# Antibody Recognition of a Mixed Apolar and Charged Surface on a Rieske Domain-Containing Protein

The target is a Rieske domain-containing protein from Sphingomonadaceae, and the binder is an antibody Fv. Structures and outcomes alike are computed, from modelled interfaces rather than from experiment, so whether any design really binds is unknown.

Target sequence: MKRYFPALPVSAFEGDCLRGVEVAGRQILIARVCGEFFGASNICPHAGSPLSMGRLAGTIVQCSLHGIRFRLSDGKVVGAAACGALPVYRTRVKDGIVEVEIPDSVLKKP

Starting design, heavy and light chains: VH: QVQLKESGPGLVAPSQSLSITCTVSGFSLSKARGNWVRQPPEKGLEWLGMINIFGLAIYNSALKSRLSITKDNSKSQVFLKMNSLQTDDTARYYCAMSLEPDKFDYWGQGTLVTVSA VL: NIMMTQSPSSLAVSAGEKVTMSCKSSQSLYDEDYEENFLAWYQQKPGQSPKLLIYWASNRYSGVPDRFTGSGSGTDFTLTINSVQTEDLAVYYCHQSLNGRTFGGGTKLEIK

Here is the predicted structure of the unmutated complex.
Amino acid sequence: MKRYFPALPVSAFEGDCLRGVEVAGRQILIARVCGEFFGASNICPHAGSPLSMGRLAGTIVQCSLHGIRFRLSDGKVVGAAACGALPVYRTRVKDGIVEVEIPDSVLKKP
Amino acid sequence: QVQLKESGPGLVAPSQSLSITCTVSGFSLSKARGNWVRQPPEKGLEWLGMINIFGLAIYNSALKSRLSITKDNSKSQVFLKMNSLQTDDTARYYCAMSLEPDKFDYWGQGTLVTVSA
Amino acid sequence: NIMMTQSPSSLAVSAGEKVTMSCKSSQSLYDEDYEENFLAWYQQKPGQSPKLLIYWASNRYSGVPDRFTGSGSGTDFTLTINSVQTEDLAVYYCHQSLNGRTFGGGTKLEIK
Repeated sequence: MKRYFPALPVSAFEGDCLRGVEVAGRQILIARVCGEFFGASNICPHAGSPLSMGRLAGTIVQCSLHGIRFRLSDGKVVGAAACGALPVYRTRVKDGIVEVEIPDSVLKKP
Repeated sequence: QVQLKESGPGLVAPSQSLSITCTVSGFSLSKARGNWVRQPPEKGLEWLGMINIFGLAIYNSALKSRLSITKDNSKSQVFLKMNSLQTDDTARYYCAMSLEPDKFDYWGQGTLVTVSA
Repeated sequence: NIMMTQSPSSLAVSAGEKVTMSCKSSQSLYDEDYEENFLAWYQQKPGQSPKLLIYWASNRYSGVPDRFTGSGSGTDFTLTINSVQTEDLAVYYCHQSLNGRTFGGGTKLEIK
């Protein structure tokens, strides 16, 4: 069953950067890192601050509010912070569009 | 109901440019990928290119240097321009809409373009 | 560039007969992310625009009769019409959308 949704055009990314976008009613983070795209929830698990306002260093995103760092490859917290993992989503490029996979279980949540 | 209607010049002289407009009704063009497909008389279908939902055009590599695809969401129109026409560009030109990347959901009737001196 | 080859180029059958036609691609059309083959079949009746029959190799589009069945995967695909009707007179095109877009050359079906 197809689960990929259009998120952003590839042209929305100049170099390595972070972009926030609403996809299928969910706040999604898309990061470009060395020509590869990564997807995650844009909602920091700690306090809900948008991660797109944070910093990107390699595949690590740092939340702007409390500085908690997450690895975009698997969503794990980097360091000793007490918070849950960041939900991550697979991405692909199709016809010049960055698409993101959002599982049915996520789409069903309010 | 969804309708797609191509409007083109009919007859074009060699070396001139072709401009065709596809007018869409019955759904929002901003949510679809606009495709152009041509068919020479008694021959098969050839995809020319598309414009995606964000306005980026992707072209058939063999024809890319001669093609320009644009759109105007507010007018519900997709545009094809093709330069340097020759007699073998004589074909019926269709617009076709994809709601998802995997298929062409809706097709226009096509417009015949004849390239003749 | 993905090349698409259809065979036969034409065939003729009597109404009620079973028809199969082949489509082969130069590369696998299986997409690991979607877990689907990006292969579609279109029907073009004389004087008409193409119409979508099958997508993802085997899924019938809305309104397509059950007698049309798509099968195959990877590089080898088949369209089957289990009991051909007179209104099935058409050219049938396969089409890949995995990378760019490519139509096959078509199979012309005639009814005796």

Residues are numbered sequentially along each chain, not by an antibody scheme.

The site poses a problem of mixed chemistry. Target Pro6, Ala7, Leu8, Pro9 and Ile97 offer an apolar surface, while Lys2, Arg90, Arg92 and Lys94 bring positive charge, with the acids Asp95 and Glu99 close by. In the starting model, heavy Phe54 covers the apolar patch, heavy Asn52 hydrogen-bonds to the backbone of Asp95, and light Asp31 and Asp33 pair with Arg92 and Arg90. Each step below tests substitutions on the template, the best design so far.

## 1. Heavy Phe54Leu / light Tyr34Val / light Leu98Ile

The predicted effect of heavy Phe54Leu, light Tyr34Val and light Leu98Ile together on binding is strongly negative, so the template stays. Phe54 (CDR-H2) covers Ala7, Leu8, Pro9 and Ile97; Tyr34 (CDR-L1) lies against Lys2, Tyr4 and Arg92 and hydrogen-bonds to Glu99; Leu98 (CDR-L3) gives a backbone hydrogen bond to Lys94. The variant has no reliable modelled placement. Lost aromatic surface may contribute, but the three changes cannot be separated.

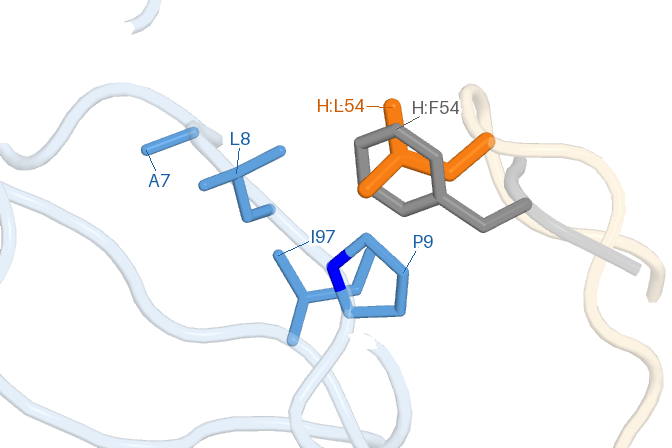
Heavy Phe54Leu, old side chain gray and new one orange, with target Ala7, Leu8, Pro9 and Ile97 in blue. The close-ups each come from a single predicted structure, whose polar contacts are dashed; the text follows the consensus of the predictions, so the two can differ.

## 2. Heavy Arg33Lys

Binding of the target by this binder after heavy Arg33Lys is predicted to improve, and the variant becomes the template. In CDR-H1, Arg33 makes only marginal contact with Pro6, Ile97 and Glu99. Lys33 forms a salt bridge with Asp95 and packs against it, despite lying near the like-charged Lys94. Heavy Asp102 also gains a salt bridge to Lys94, while light Leu98 loses its backbone hydrogen bond there. Both residues are cationic, so the gain probably reflects how the shorter side chain fits, not charge alone.

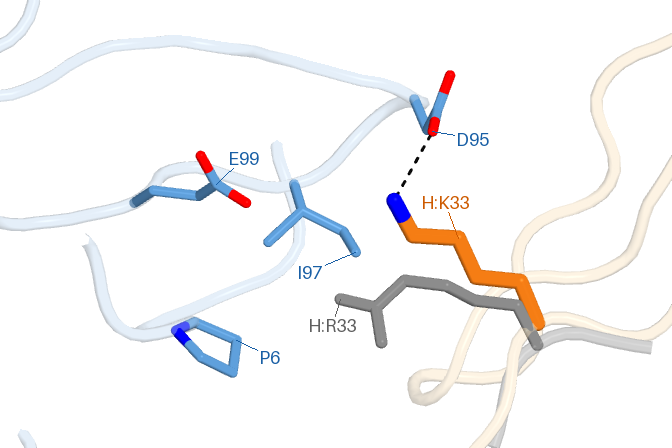
Heavy Arg33Lys with target Pro6, Asp95, Ile97 and Glu99.

## 3. Heavy Leu56Gly

Applied to the template, heavy Leu56Gly is predicted to be binding-neutral, and it is not carried forward. Leu56, in CDR-H2, rests on target Gly96; Gly56 has no side chain and keeps no lasting contact. The leucine's apolar contact therefore seems to contribute little.

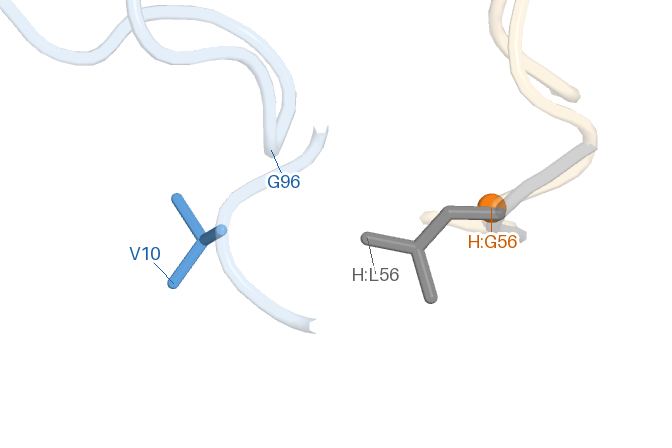
Heavy Leu56Gly with target Val10 and Gly96.

## 4. Light Asp33Glu

With light Asp33Glu applied, binding to the target is presumably reduced, and the template is kept. Asp33, in CDR-L1, forms a salt bridge with Arg90 and packs against Tyr4 and Arg92. Glu33 retains only the Tyr4 contact. The charge is unchanged, so the longer side chain is the likely difficulty.

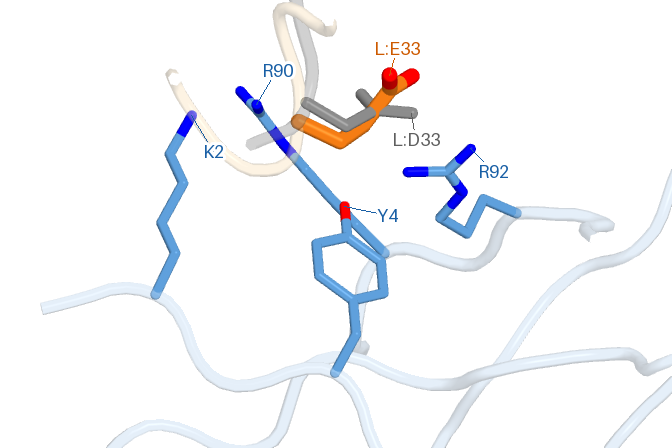
Light Asp33Glu with target Lys2, Tyr4, Arg90 and Arg92.

## 5. Heavy Leu56Glu

The predicted effect of heavy Leu56Glu on binding is neutral, and the template does not change. The CDR-H2 leucine's contact with Gly96 gives way to a hydrogen bond between Glu56 and Ser11. Trading one modest contact for another plausibly leaves the balance where it was; like glycine, glutamate is tolerated here.

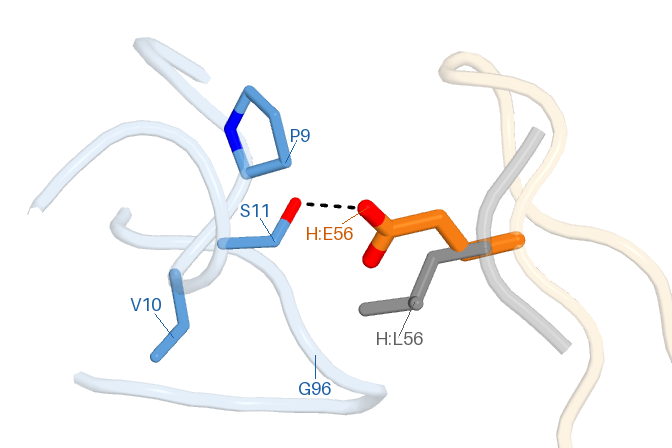
Heavy Leu56Glu with target Pro9, Val10, Ser11 and Gly96.

## 6. Light Tyr34Glu

Binding of the target by this binder after light Tyr34Glu is predicted to deteriorate, so the template stands. In the template, the CDR-L1 tyrosine packs against Tyr4 and Arg92. Glu34 forms a salt bridge with Arg92 but gives up the packing. The new ion pair apparently does not repay the lost contact surface.

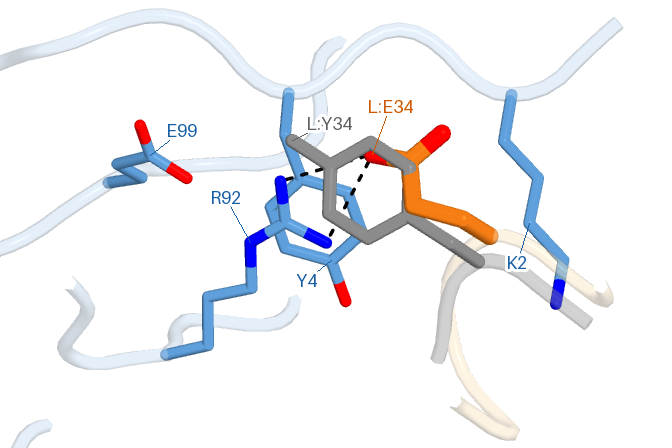
Light Tyr34Glu with target Lys2, Tyr4, Arg92 and Glu99.

## 7. Light Asp33Tyr / Phe38Trp / Arg101Gly

Applied to the template, light Asp33Tyr, Phe38Trp and Arg101Gly together are predicted to disfavor binding strongly, and the template remains. Asp33 pairs with Arg90, Phe38 (CDR-L1) packs on Lys94, and Arg101 (CDR-L3) forms a salt bridge with Asp95 although Lys94 is near. No trustworthy pose emerges for the variant. Removing two charged partners may be costly, but the share of each substitution is unknown.

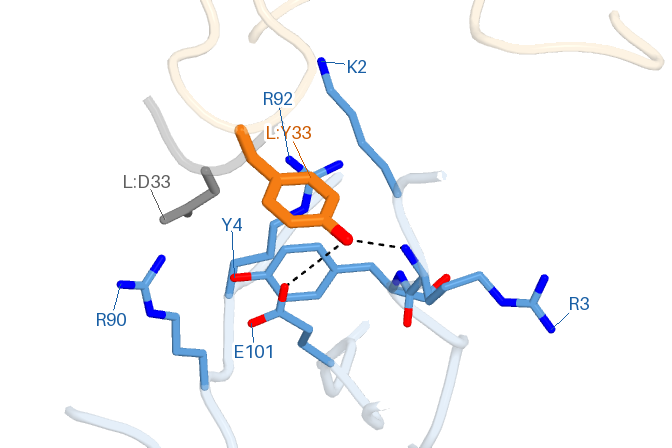
Light Asp33Tyr with target Lys2, Arg3, Tyr4, Arg90, Arg92 and Glu101.

## 8. Heavy Asp102Glu

With heavy Asp102Glu applied, binding to the target is presumably much reduced, and the template is retained. Asp102, in CDR-H3, forms a salt bridge with Lys94 while lying near the like-charged Asp95. Glu102 stays near Asp95 but loses the lysine. Light Leu98 regains its backbone hydrogen bond to Lys94, without rescuing the prediction. The extra length probably spoils the ion pair, leaving the repulsion uncompensated.

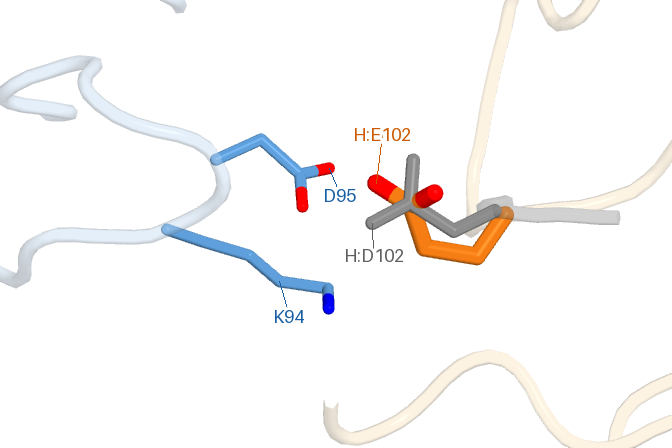
Heavy Asp102Glu with target Lys94 and Asp95.

## 9. Heavy Asp102Ser

The predicted effect of heavy Asp102Ser on binding is strongly negative, so the template is unchanged. Ser102 escapes the like charge of Asp95 but also loses the salt bridge to Lys94, and makes no lasting contact with the target. A small neutral residue cannot replace the acid's charge, which is the likeliest reason for the loss.

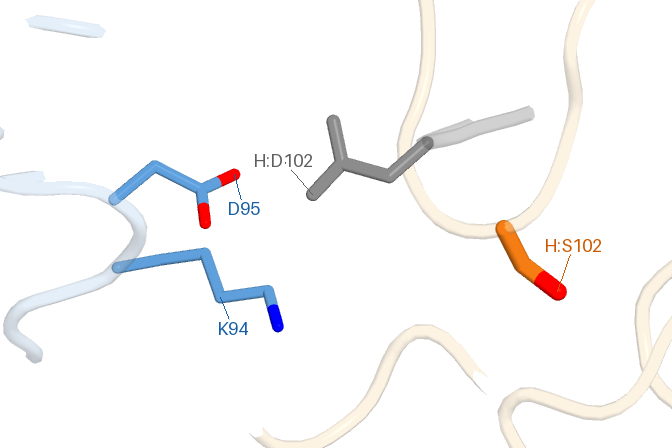
Heavy Asp102Ser with target Lys94 and Asp95.

## 10. Heavy Asn52Tyr / light Asp33Trp / light Tyr34Met

Binding of the target by this binder after heavy Asn52Tyr, light Asp33Trp and light Tyr34Met together is predicted to deteriorate sharply, and the template is kept. Asn52 (CDR-H2) hydrogen-bonds to the backbone of Asp95 and packs on Ile97; Asp33 pairs with Arg90; Tyr34 packs on Tyr4 and Arg92. The altered binder cannot be placed with confidence. Two polar anchors are replaced by bulky aromatics, a plausible but unseparated cause.

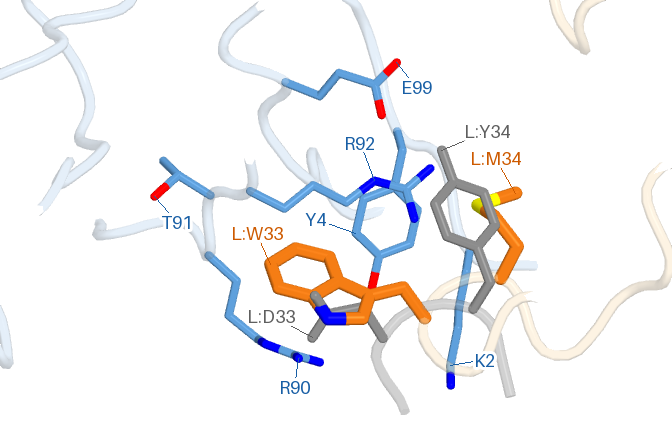
Light Asp33Trp and Tyr34Met with target Lys2, Tyr4, Arg90, Thr91, Arg92 and Glu99.

## 11. Light Phe38Asp

Applied to the template, light Phe38Asp is predicted to favor binding, and the variant becomes the new template. The CDR-L1 phenylalanine packs on Lys94, whereas Asp38 makes only slight contact with it. Nearby, light Tyr34 gains packing on Lys2 and a hydrogen bond to the backbone of Tyr4; heavy Phe54 loses its contact with Pro6. An acid facing a lysine-rich and arginine-rich surface may help through charge even without close contact.

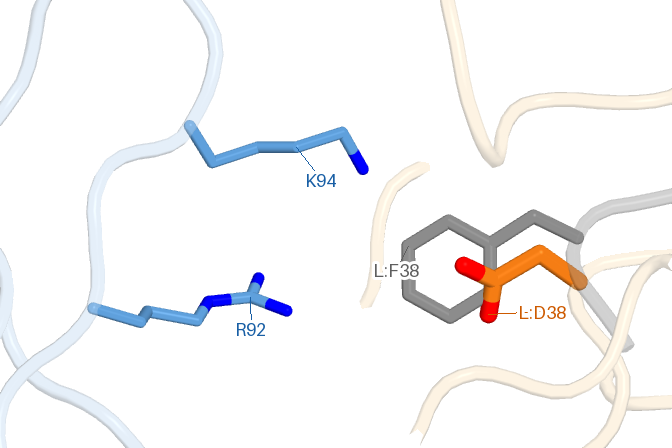
Light Phe38Asp with target Arg92 and Lys94.

## 12. Heavy Phe54Val / light Trp56Phe / light Arg101Asp

With heavy Phe54Val, light Trp56Phe and light Arg101Asp applied, binding to the target is presumably much reduced, and the template stays. Phe54 covers the apolar patch, Trp56 (CDR-L2) packs on Met1, and Arg101 pairs with Asp95. The model gives no dependable position for the variant. Smaller apolar surface and an acid placed near Asp95 could both hurt, but their effects are not isolated.

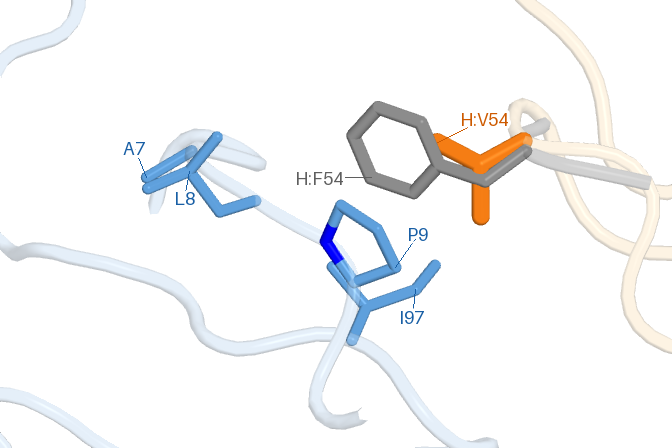
Heavy Phe54Val laid onto the earlier design's pose, with target Ala7, Leu8, Pro9 and Ile97.

## 13. Heavy Leu56Thr / heavy Ala57Thr / light Gly100Lys

The predicted effect of heavy Leu56Thr, heavy Ala57Thr and light Gly100Lys together on binding is positive, and all three pass into the new template. Yet none gains a firm contact: in CDR-H2, Leu56 only grazes Gly96 and Thr56 only grazes Pro9 and Ser11, while heavy position 57 and light position 100 (CDR-L3) lack steady contacts before and after. Light Asp33 gains a hydrogen bond to Tyr4. The contacts do not explain the improvement, nor show which substitution matters.

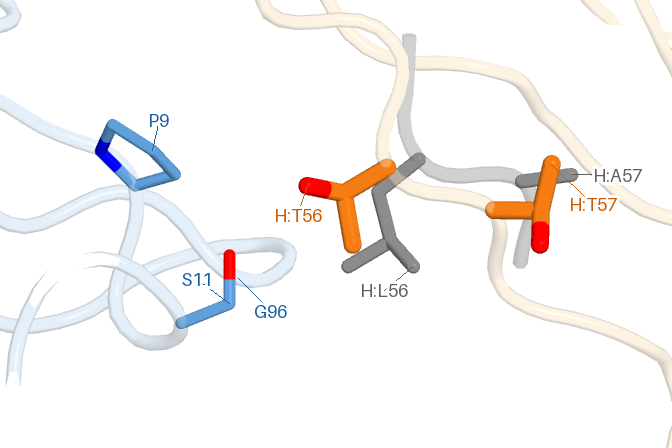
Heavy Leu56Thr and Ala57Thr with target Pro9, Ser11 and Gly96.

## 14. Heavy Asn52Phe

Binding of the target by this binder after heavy Asn52Phe is predicted to deteriorate sharply, so the template is retained. Phe52 keeps the packing on Ile97 and adds Pro6, but the hydrogen bond to the backbone of Asp95 disappears. Heavy Lys33 and Met50 also lose their contacts with Asp95. Phenylalanine's side chain cannot form that hydrogen bond, and extra apolar contact seemingly does not compensate.

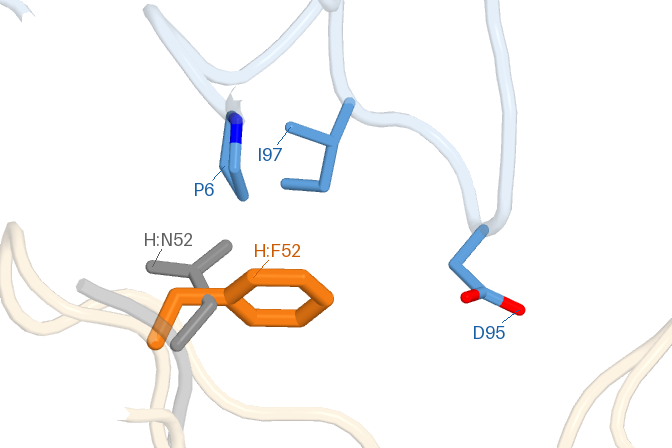
Heavy Asn52Phe, the old binder laid onto the new pose, with target Pro6, Asp95 and Ile97.

## 15. Light Tyr34Met

Applied to the template, light Tyr34Met is predicted to be binding-neutral, and it is not adopted. Met34 packs on Tyr4 and Arg92 just as the tyrosine does, which probably accounts for the tolerance. Elsewhere the exchange is mixed: light Leu98 gains a backbone hydrogen bond to Lys94, while heavy Asp102 loses its salt bridge to that residue and light Asp33 loses contacts with Tyr4 and Arg92.

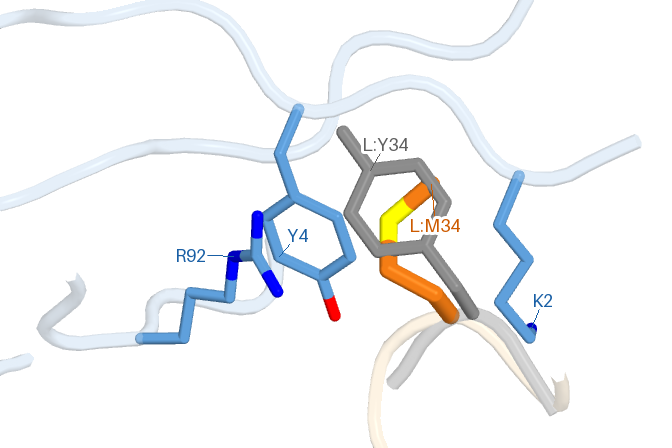
Light Tyr34Met with target Lys2, Tyr4 and Arg92.

## 16. Heavy Lys33Ile

With heavy Lys33Ile applied, binding to the target is presumably reduced, and the template is kept. Lys33 packs on Asp95 and forms a salt bridge with it; Ile33 merely brushes the same residue. Heavy Pro101 gains packing on Lys94, but an uncharged side chain cannot pair with the acid, the probable source of the loss.

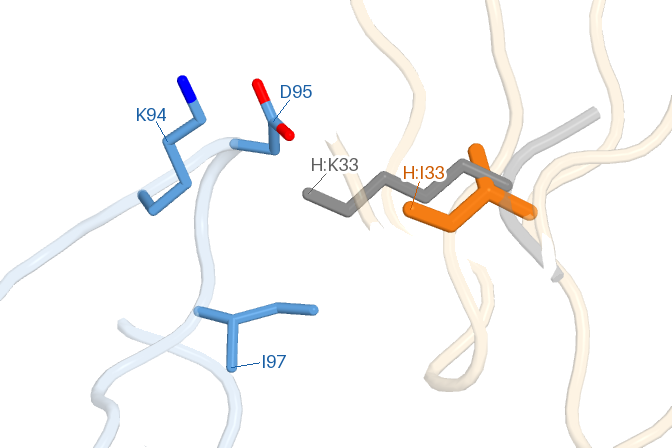
Heavy Lys33Ile with target Lys94, Asp95 and Ile97.

## 17. Heavy Asn52Ile / heavy Asp102Tyr / light Asp33Phe

The predicted effect of heavy Asn52Ile, heavy Asp102Tyr and light Asp33Phe together on binding is negative, and the template stands. Ile52 keeps Ile97 but not the hydrogen bond to Asp95, and Tyr102 loses the salt bridge to Lys94. Phe33 packs widely, from Tyr4 and Arg90 to Val100, yet gives up the salt bridges to Arg90 and Arg92. Lost polar pairing may outweigh the added packing, though no single substitution can be blamed.

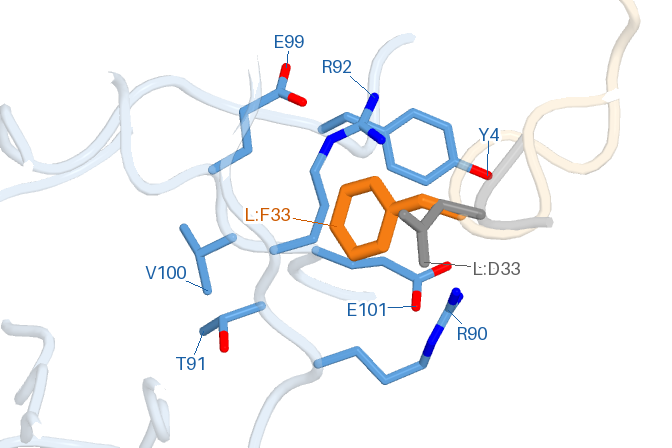
Light Asp33Phe with target Tyr4, Arg90, Thr91, Arg92, Glu99, Val100 and Glu101.

## The final design

The best design is the template set at step 13. It carries heavy Arg33Lys, Leu56Thr and Ala57Thr with light Phe38Asp and Gly100Lys, and its predicted binding is far better than that of the starting design.

Final design, heavy and light chains: VH: QVQLKESGPGLVAPSQSLSITCTVSGFSLSKAKGNWVRQPPEKGLEWLGMINIFGTTIYNSALKSRLSITKDNSKSQVFLKMNSLQTDDTARYYCAMSLEPDKFDYWGQGTLVTVSA VL: NIMMTQSPSSLAVSAGEKVTMSCKSSQSLYDEDYEENDLAWYQQKPGQSPKLLIYWASNRYSGVPDRFTGSGSGTDFTLTINSVQTEDLAVYYCHQSLNKRTFGGGTKLEIK

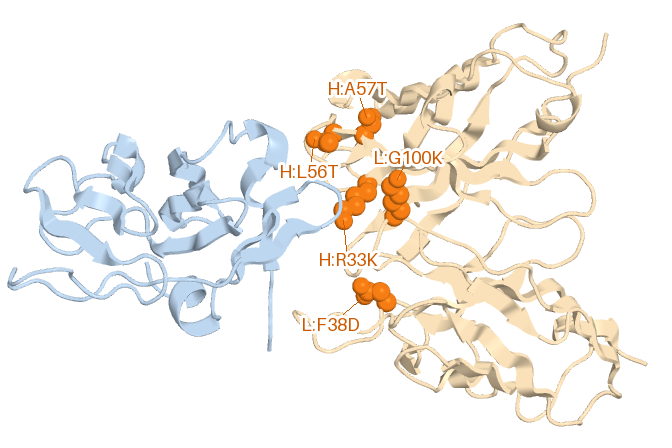
The whole final complex, target pale blue and binder pale orange, with side chains that differ from the start as orange spheres.

## What this target wants from a binder

The predictions favor charges matched residue by residue around an apolar center. At heavy position 33, lysine is preferred to arginine or isoleucine, apparently because it pairs with target Asp95. Heavy position 102 calls for aspartate, facing Lys94: neither the longer glutamate nor the neutral serine substitutes for it. The Lys94 salt bridge is not the whole story, however, since light Tyr34Met loses it at no predicted cost.

Heavy position 52 favors asparagine, which reaches the backbone of Asp95; phenylalanine is strongly disfavored. Light position 33 favors aspartate beside Arg90 and Arg92, and even glutamate is worse. Larger apolar residues at these two positions also appear in losing combinations, which agrees but proves nothing separately.

Light position 34 needs a side chain that packs on Tyr4 and Arg92: tyrosine and methionine serve equally, glutamate does not. Light position 38 favors aspartate over phenylalanine near Lys94. Heavy position 56 is permissive, with glycine and glutamate both neutral in place of leucine.

Some advice must stay tentative. Keeping heavy Phe54 on the apolar patch and light Arg101 near Asp95 is prudent, but both were altered only alongside other residues. The gain from the two heavy threonines and light Lys100 likewise belongs to the group. Above all, the predictions advise against trading a well-placed polar or charged contact for apolar bulk, or assuming that a residue of the same charge but different length will do the same work.